Researcher: The target is an ABC transporter ATP-binding protein from a Vulcanimicrobiota bacterium: MAAPVQLIHVFKSYVDPPVYIVDDFSLSINENEFFCLVGPSGCGKSTVLKLIAGILTPTKGELVRPARVGMVFQSYALLPWLTVQGNIEFAARMQGFDSDKVDAVTQRYLKMVHLEGYAARYPRELSGGQRQRVGIARALAIEEEVLLLDEPFSALDPVIVDELHQNLLEIWKATNKTIIMISHHFEEAVLLADRIGVMCDGALKEIIDVSLPRPRTEEQAPFMLEVKKLRSCLTPAP

The starting nanobody, numbered sequentially along its chain, is: QVQLVESGGGLVQAGGSLRLSCAASGSLDDVVLVGWYRQAPGKQRELVAAIFFVPSTYYADSVKGRFTLSRDNAKNTVYLQMNSLKPEDTAVYYCNVNGEGQYWGQGTQVTVSS

Predicted complex (target, then binder):
Amino acid sequence: MAAPVQLIHVFKSYVDPPVYIVDDFSLSINENEFFCLVGPSGCGKSTVLKLIAGILTPTKGELVRPARVGMVFQSYALLPWLTVQGNIEFAARMQGFDSDKVDAVTQRYLKMVHLEGYAARYPRELSGGQRQRVGIARALAIEEEVLLLDEPFSALDPVIVDELHQNLLEIWKATNKTIIMISHHFEEAVLLADRIGVMCDGALKEIIDVSLPRPRTEEQAPFMLEVKKLRSCLTPAP
Amino acid sequence: QVQLVESGGGLVQAGGSLRLSCAASGSLDDVVLVGWYRQAPGKQRELVAAIFFVPSTYYADSVKGRFTLSRDNAKNTVYLQMNSLKPEDTAVYYCNVNGEGQYWGQGTQVTVSS
């Protein structure tokens, strides 16, 4: 099967004459893979994600992507005039599902993200973690094969993040999604991903296969070796 | 920061057309939803039309087939083409952007006479 997402010598500039935020970036992401892109702030990770989402068009190069993708934004980006249920239903309706299907997918994904009891609440009544779970359920409700996550855990209290990581892995296994996630945290990427791309200054520096079997813990010596490999990709050698 | 400026409102006879424009100062690239709301006297603000990313366009039932939302990324501008206008379309129309934050324009008056 052809890979659902391919970037082939992709460049992106927001200005003319060009200044490339994404600079000769090539990447192929496998079906049903959990892929994570890591790197310093401002290196172009979010621009790559937006290119895959179809929000941006490459300045040059070739891009193969699905017509529609599920997306979870770093900001809350929930519709504040709609309830939790309303936010999820809105996405399902935009997909063109009939009312019975809208109801079914809404209840399914509320259950999957453990928010059944919060259906009638508004985004302002939710914790940061709960808002992110609504975002995930909304993205899942369109039932597309690719799910994009833009730093989905970066603003959350570390105490709750482990539970959310486990929930995301359960969702991934249950739905057979291809996941593309942006993270600043090397440990998080090693915990979750099949492969990790290291990006710096608009370019892909390296792709690392994570060979550790799941479940993974940071207490394993091989785990920390993987993290060290990632860090060394961004650190100049003496 | 995004600043929004609406234009194109005015007085029009029933059955007529208007085109509303919303010009943004700043990038619309990080935006989840761009749309138009309206607020008639004594009523709550309601969503009329919106572009939701992954790219879907929403229209309220009351305007489907009559209104068309479009976006010109080169000009950082969103348009609402309003055809076959009715007196019940009379309202102040607001441009709204949701993304990293929520931003509103000042509003533009649309008045449809019978």

Modeller: All structures and outcomes here are computed predictions, plausible but unconfirmed by measurement.

Researcher: Binder F52, in CDR2, rests against target F90, A91 and M94. Rate F52→L: helps, hurts, or neutral?

Modeller: It is predicted to hurt, and no reliable binding arrangement emerges. Leucine probably covers this hydrophobic helical patch less well than the ring. F52 stays.

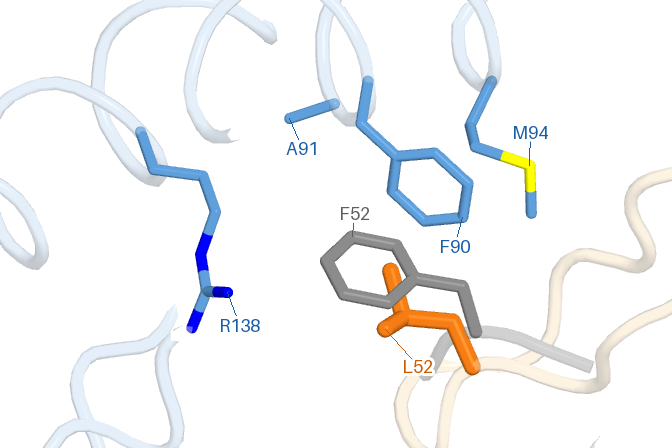
F52→L beside target F90, A91 and M94, with the old side chain gray, the new orange and target residues blue. In every panel, a dashed line is a polar contact in that particular model; the text follows the consensus of the predictions, so the two can differ.

Researcher: In CDR2, P55 grazes target A67, and S56 grazes target M94. Does P55→N with S56→I sacrifice binding strength?

Modeller: No, predicted strength improves greatly, making this the best design so far. N55 hydrogen-bonds to the target's A67 backbone, and I56 lies against target R68, M94 and I142. Elsewhere, binder D29 meets target K50, framework N73 bonds to the target's I55 backbone, and binder V54 leaves target V69. Hydrogen bonding and hydrophobic burial may both contribute.

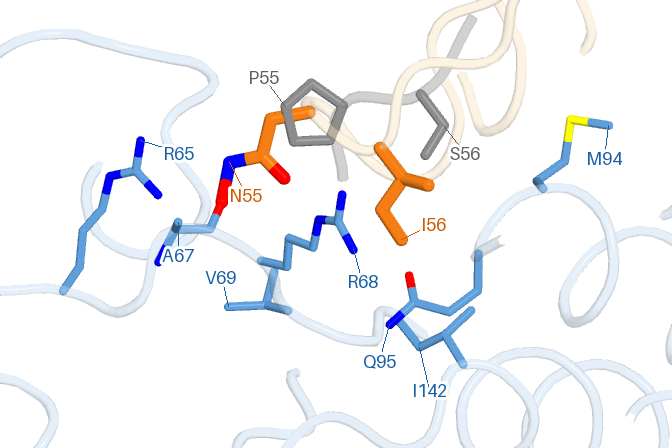
P55→N and S56→I with target A67, R68, M94 and I142.

Researcher: Binder I56 and its CDR2 neighbor Y58 both touch target M94. Which direction does affinity move with I56→V and Y58→I?

Modeller: Sharply downward in the prediction, with no dependable placement. Two smaller side chains may leave M94 poorly covered. Neither is kept.

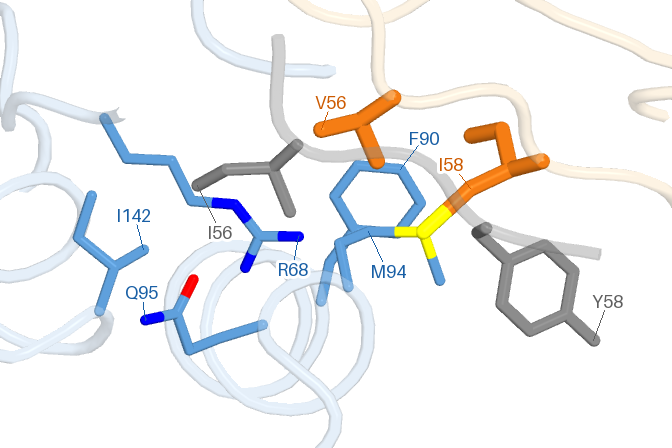
I56→V and Y58→I with target R68, M94 and I142.

Researcher: V31 in CDR1 brushes target F73, while F53 in CDR2 contacts target M71, F73, R138, A139 and I142. Does the nanobody bind better with V31→L and F53→S?

Modeller: No, it is predicted to bind worse, so both are dropped. Neither new residue holds a lasting contact, and the binder's L33, I56 and N73 lose their respective links to target F90, R68 and I55. Small, polar serine probably leaves a largely hydrophobic site unfilled.

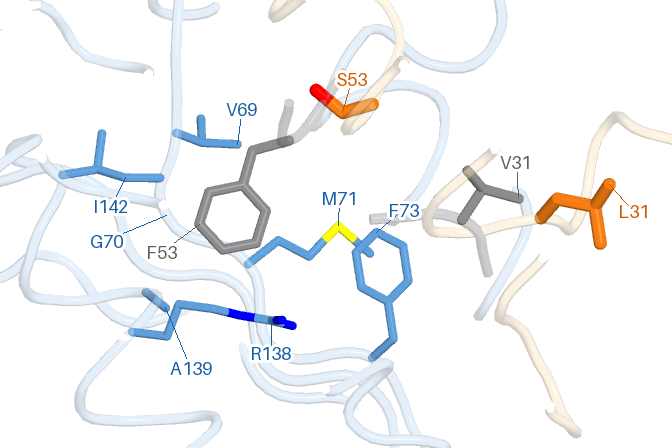
F53→S and V31→L with target M71, F73 and I142.

Researcher: Binder I56 touches target R68, M94 and I142, and N98 in CDR3 touches target L79. How would I56→L with N98→M change the interaction?

Modeller: It would be expected to weaken it, so neither carries forward. L56 trades target I142 for Q95, M98 adds target W81, and binder N73 loses its hydrogen bond. Isoleucine's shape may suit the I142 site better, though either substitution could be responsible.

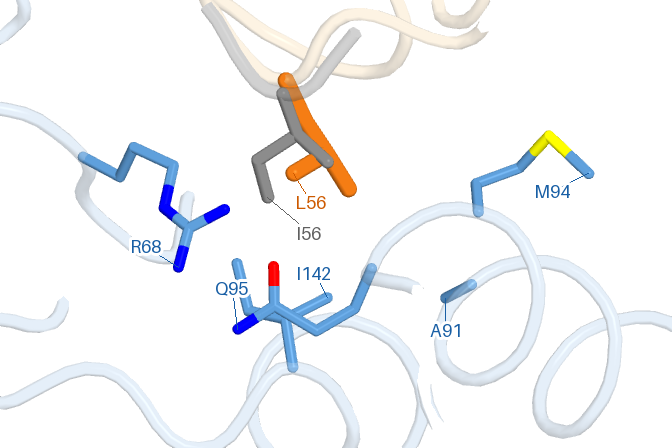
I56→L with target R68, M94, Q95 and I142.

Researcher: D30 in CDR1 sits near the similarly charged target D150, binder N55 bonds to target A67, and G99 in CDR3 skims target S75 and A77. Do D30→L, N55→I and G99→W help, hurt, or make no difference?

Modeller: They are predicted to hurt badly and are discarded. The binder has no convincing placement. Isoleucine cannot make asparagine's side-chain hydrogen bond, and tryptophan may crowd the loop, but the cause is unresolved.

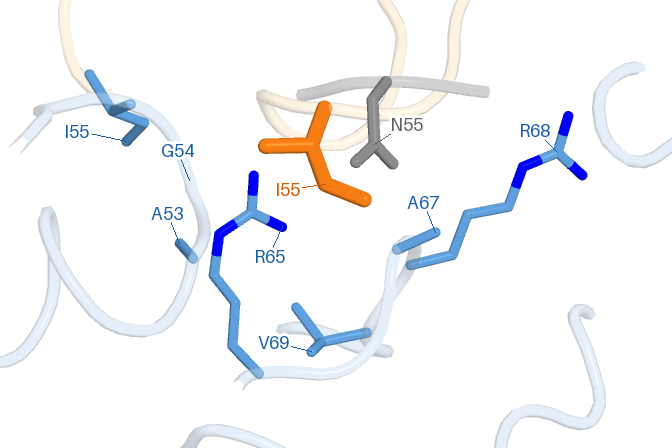
N55→I with target A53, A67 and R68.

Researcher: V32 in CDR1 contacts target F73, A77 and R138, while binder N55 and N98 meet target A67 and L79. Do V32→W, N55→W and N98→W sacrifice binding strength?

Modeller: Yes, much predicted strength is sacrificed, and none is kept. The binder shifts: W32 retains target F73 and A77, W55 leans on target R68 without the hydrogen bond, and W98 moves to target P80. Binder L33 and F52 lose target F90 and A91, respectively. The bulky rings probably cannot fit the earlier arrangement.

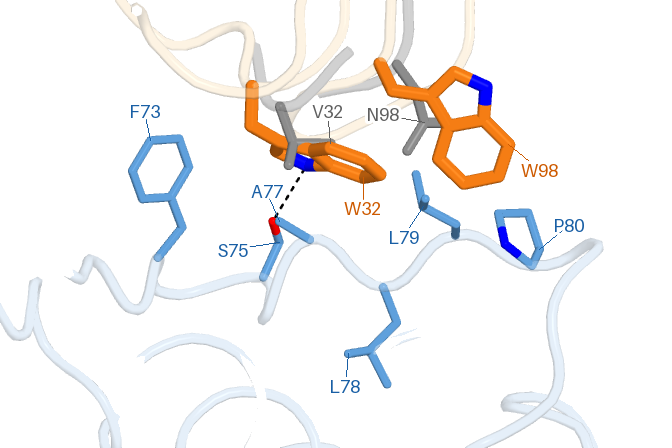
V32→W and N98→W near target F73, A77 and P80, with the old binder overlaid on the new pose.

Researcher: L33 in CDR1 touches target F90, and binder F52 covers target F90, A91, M94 and R138. Which way does affinity move with L33→F and F52→D?

Modeller: Predicted affinity moves far downward, leaving no trustworthy complex. Burying aspartate on that hydrophobic patch is probably costly, even near R138. L33 and F52 remain.

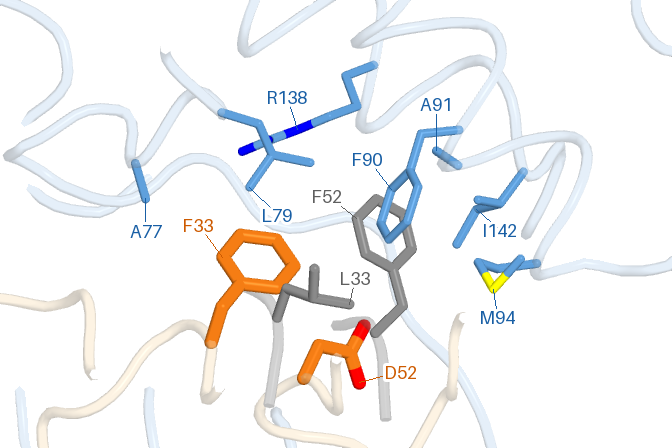
L33→F and F52→D with target F90, M94 and R138.

Researcher: With binder L33 on target F90 and binder F53 at the target's M71, F73 and I142 site, is binding better with L33→V and F53→D?

Modeller: No, the prediction is much worse, without a reliable placement, so both are dropped. As with serine, position 53 may resist a polar residue, although shortening L33 could also matter.

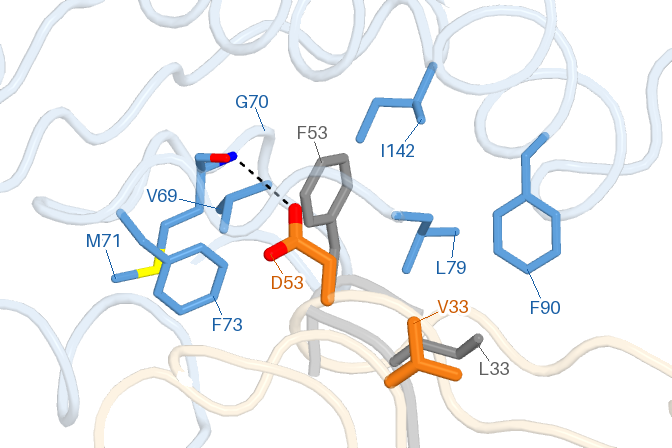
F53→D and L33→V with target M71, F73, F90 and I142.

Researcher: Binder D30 still lies near the negatively charged target D150. How would D30→N change the interaction?

Modeller: It likely wouldn't change it, according to the prediction. N30 removes the charge clash and hydrogen-bonds to target K50, so the contacts don't explain the lack of gain. D30 stays.

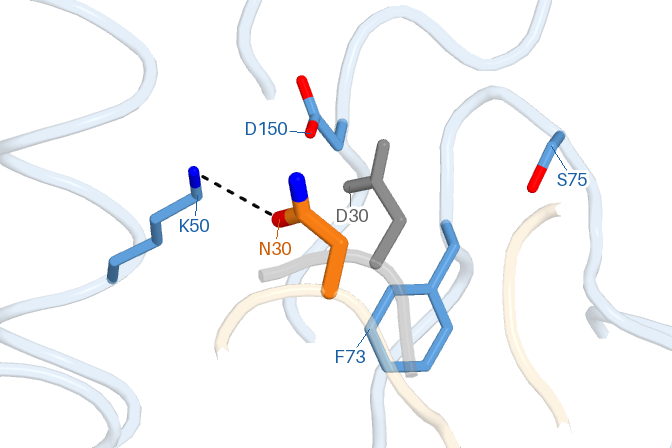
D30→N with target K50 and D150.

Researcher: Binder V31 grazes target F73, F53 fills the site by target I142, and Y58 touches target M94. Rate V31→Y, F53→L and Y58→R together: helps, hurts, or neutral?

Modeller: The combination is predicted to help and becomes the best design so far. Y31 makes no persistent contact, L53 keeps only target I142, R58 still touches target M94, and binder E100 leaves target S75. These contacts don't explain the gain, but position 53 evidently need not be aromatic.

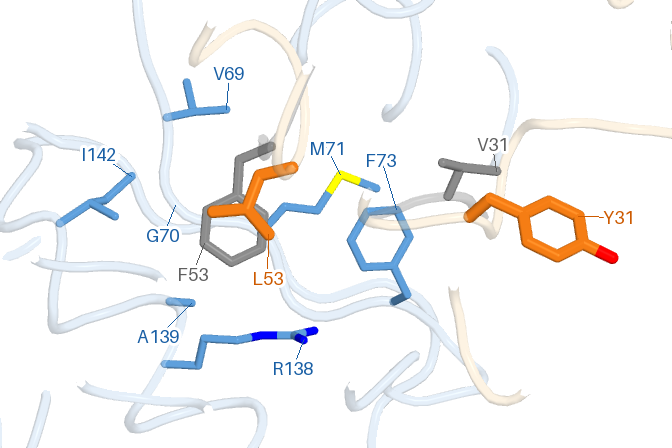
F53→L and V31→Y with target M71, F73 and I142.

Researcher: In CDR2, A50 just reaches target M94, and T57 has no consistent contact. Do A50→I and T57→I sacrifice binding strength?

Modeller: No, computed strength improves, and both carry forward. I50 settles against target M94, while I57 remains unengaged. Fuller burial of the methionine is a plausible reason, though the substitutions aren't separated.

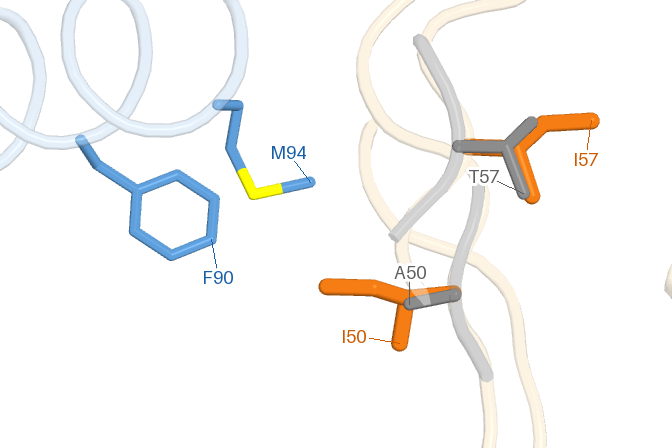
A50→I and T57→I with target F90 and M94.

Researcher: In the best design so far, binder N98 touches target W81. Which direction does affinity move with N98→V?

Modeller: Upward, as modelled, so V98 is kept. It contacts target L79 and W81, and a compact nonpolar side chain probably suits that hydrophobic loop. Binder Q102 also reaches W81, and binder N55 bonds to the target's A53 backbone, although binder V32, L33 and F52 give up some packing.

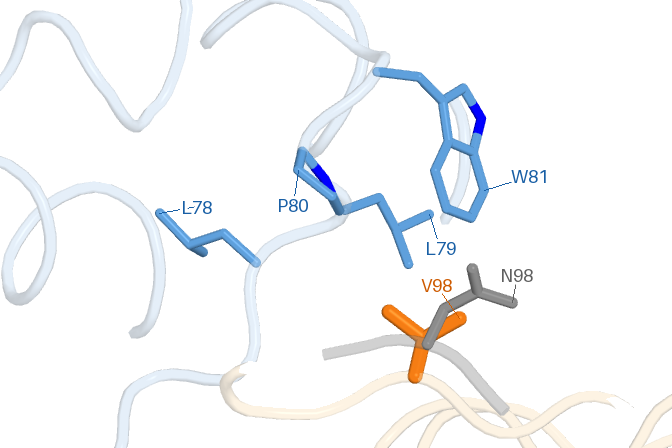
N98→V with target L79, P80 and W81.

Researcher: Binder Y31 brushes target F73, and V98 sits on target L79 and W81. Does the nanobody bind better with Y31→V and V98→F?

Modeller: No, predicted binding is worse, and neither is kept. V31 still only brushes F73. F98 adds target P80, and some packing returns elsewhere, but binder N55 loses its bond to target A53 and binder I56 leaves target R68. The larger ring may unsettle CDR2, or losing tyrosine may matter.

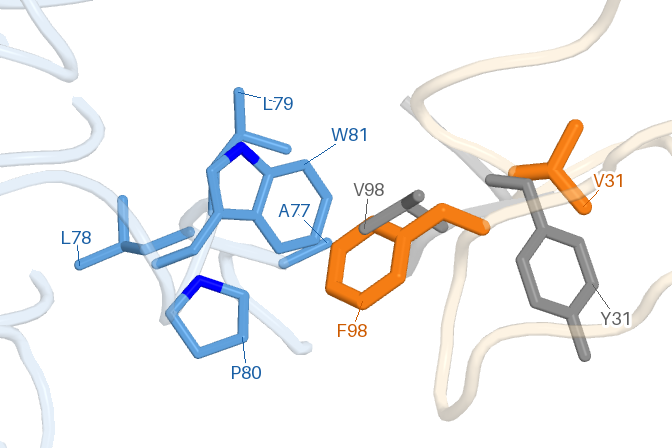
V98→F and Y31→V with target L79, P80 and W81.

Researcher: Which design is best overall?

Modeller: The one carrying V31→Y, A50→I, F53→L, P55→N, S56→I, T57→I, Y58→R and N98→V. It is predicted to bind far better than the start, with a confidently modelled interface: QVQLVESGGGLVQAGGSLRLSCAASGSLDDYVLVGWYRQAPGKQRELVAIIFLVNIIRYADSVKGRFTLSRDNAKNTVYLQMNSLKPEDTAVYYCNVVGEGQYWGQGTQVTVSS

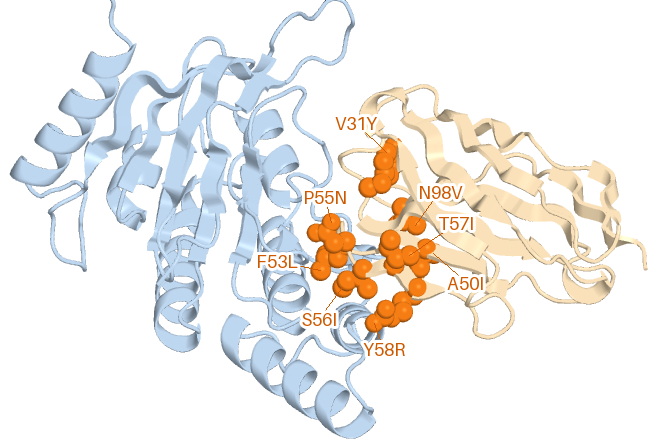
The final complex, with the target pale blue, the binder pale orange and substituted side chains as orange spheres.

Researcher: What does this target want from a binder?

Modeller: The predictions favor hydrophobic coverage of target F90, A91, M94 and I142, supplied by an aromatic F52 with L33, I50, L53 and I56 on the binder. They also favor an asparagine at binder position 55 to hydrogen-bond with the target backbone, and a compact valine at 98 against target L79 and W81. Around these, binder V32 covers target F73 and A77, D29 forms a salt bridge with target K50, and R58 bonds to the target backbone at M94 and Q95.

They disfavor leucine at binder position 52. With less certainty, because the substitutions come in combinations, they also argue against aspartate at 52, serine or aspartate at 53, replacing N55 or I56, and bulky rings at 32, 98 or 99.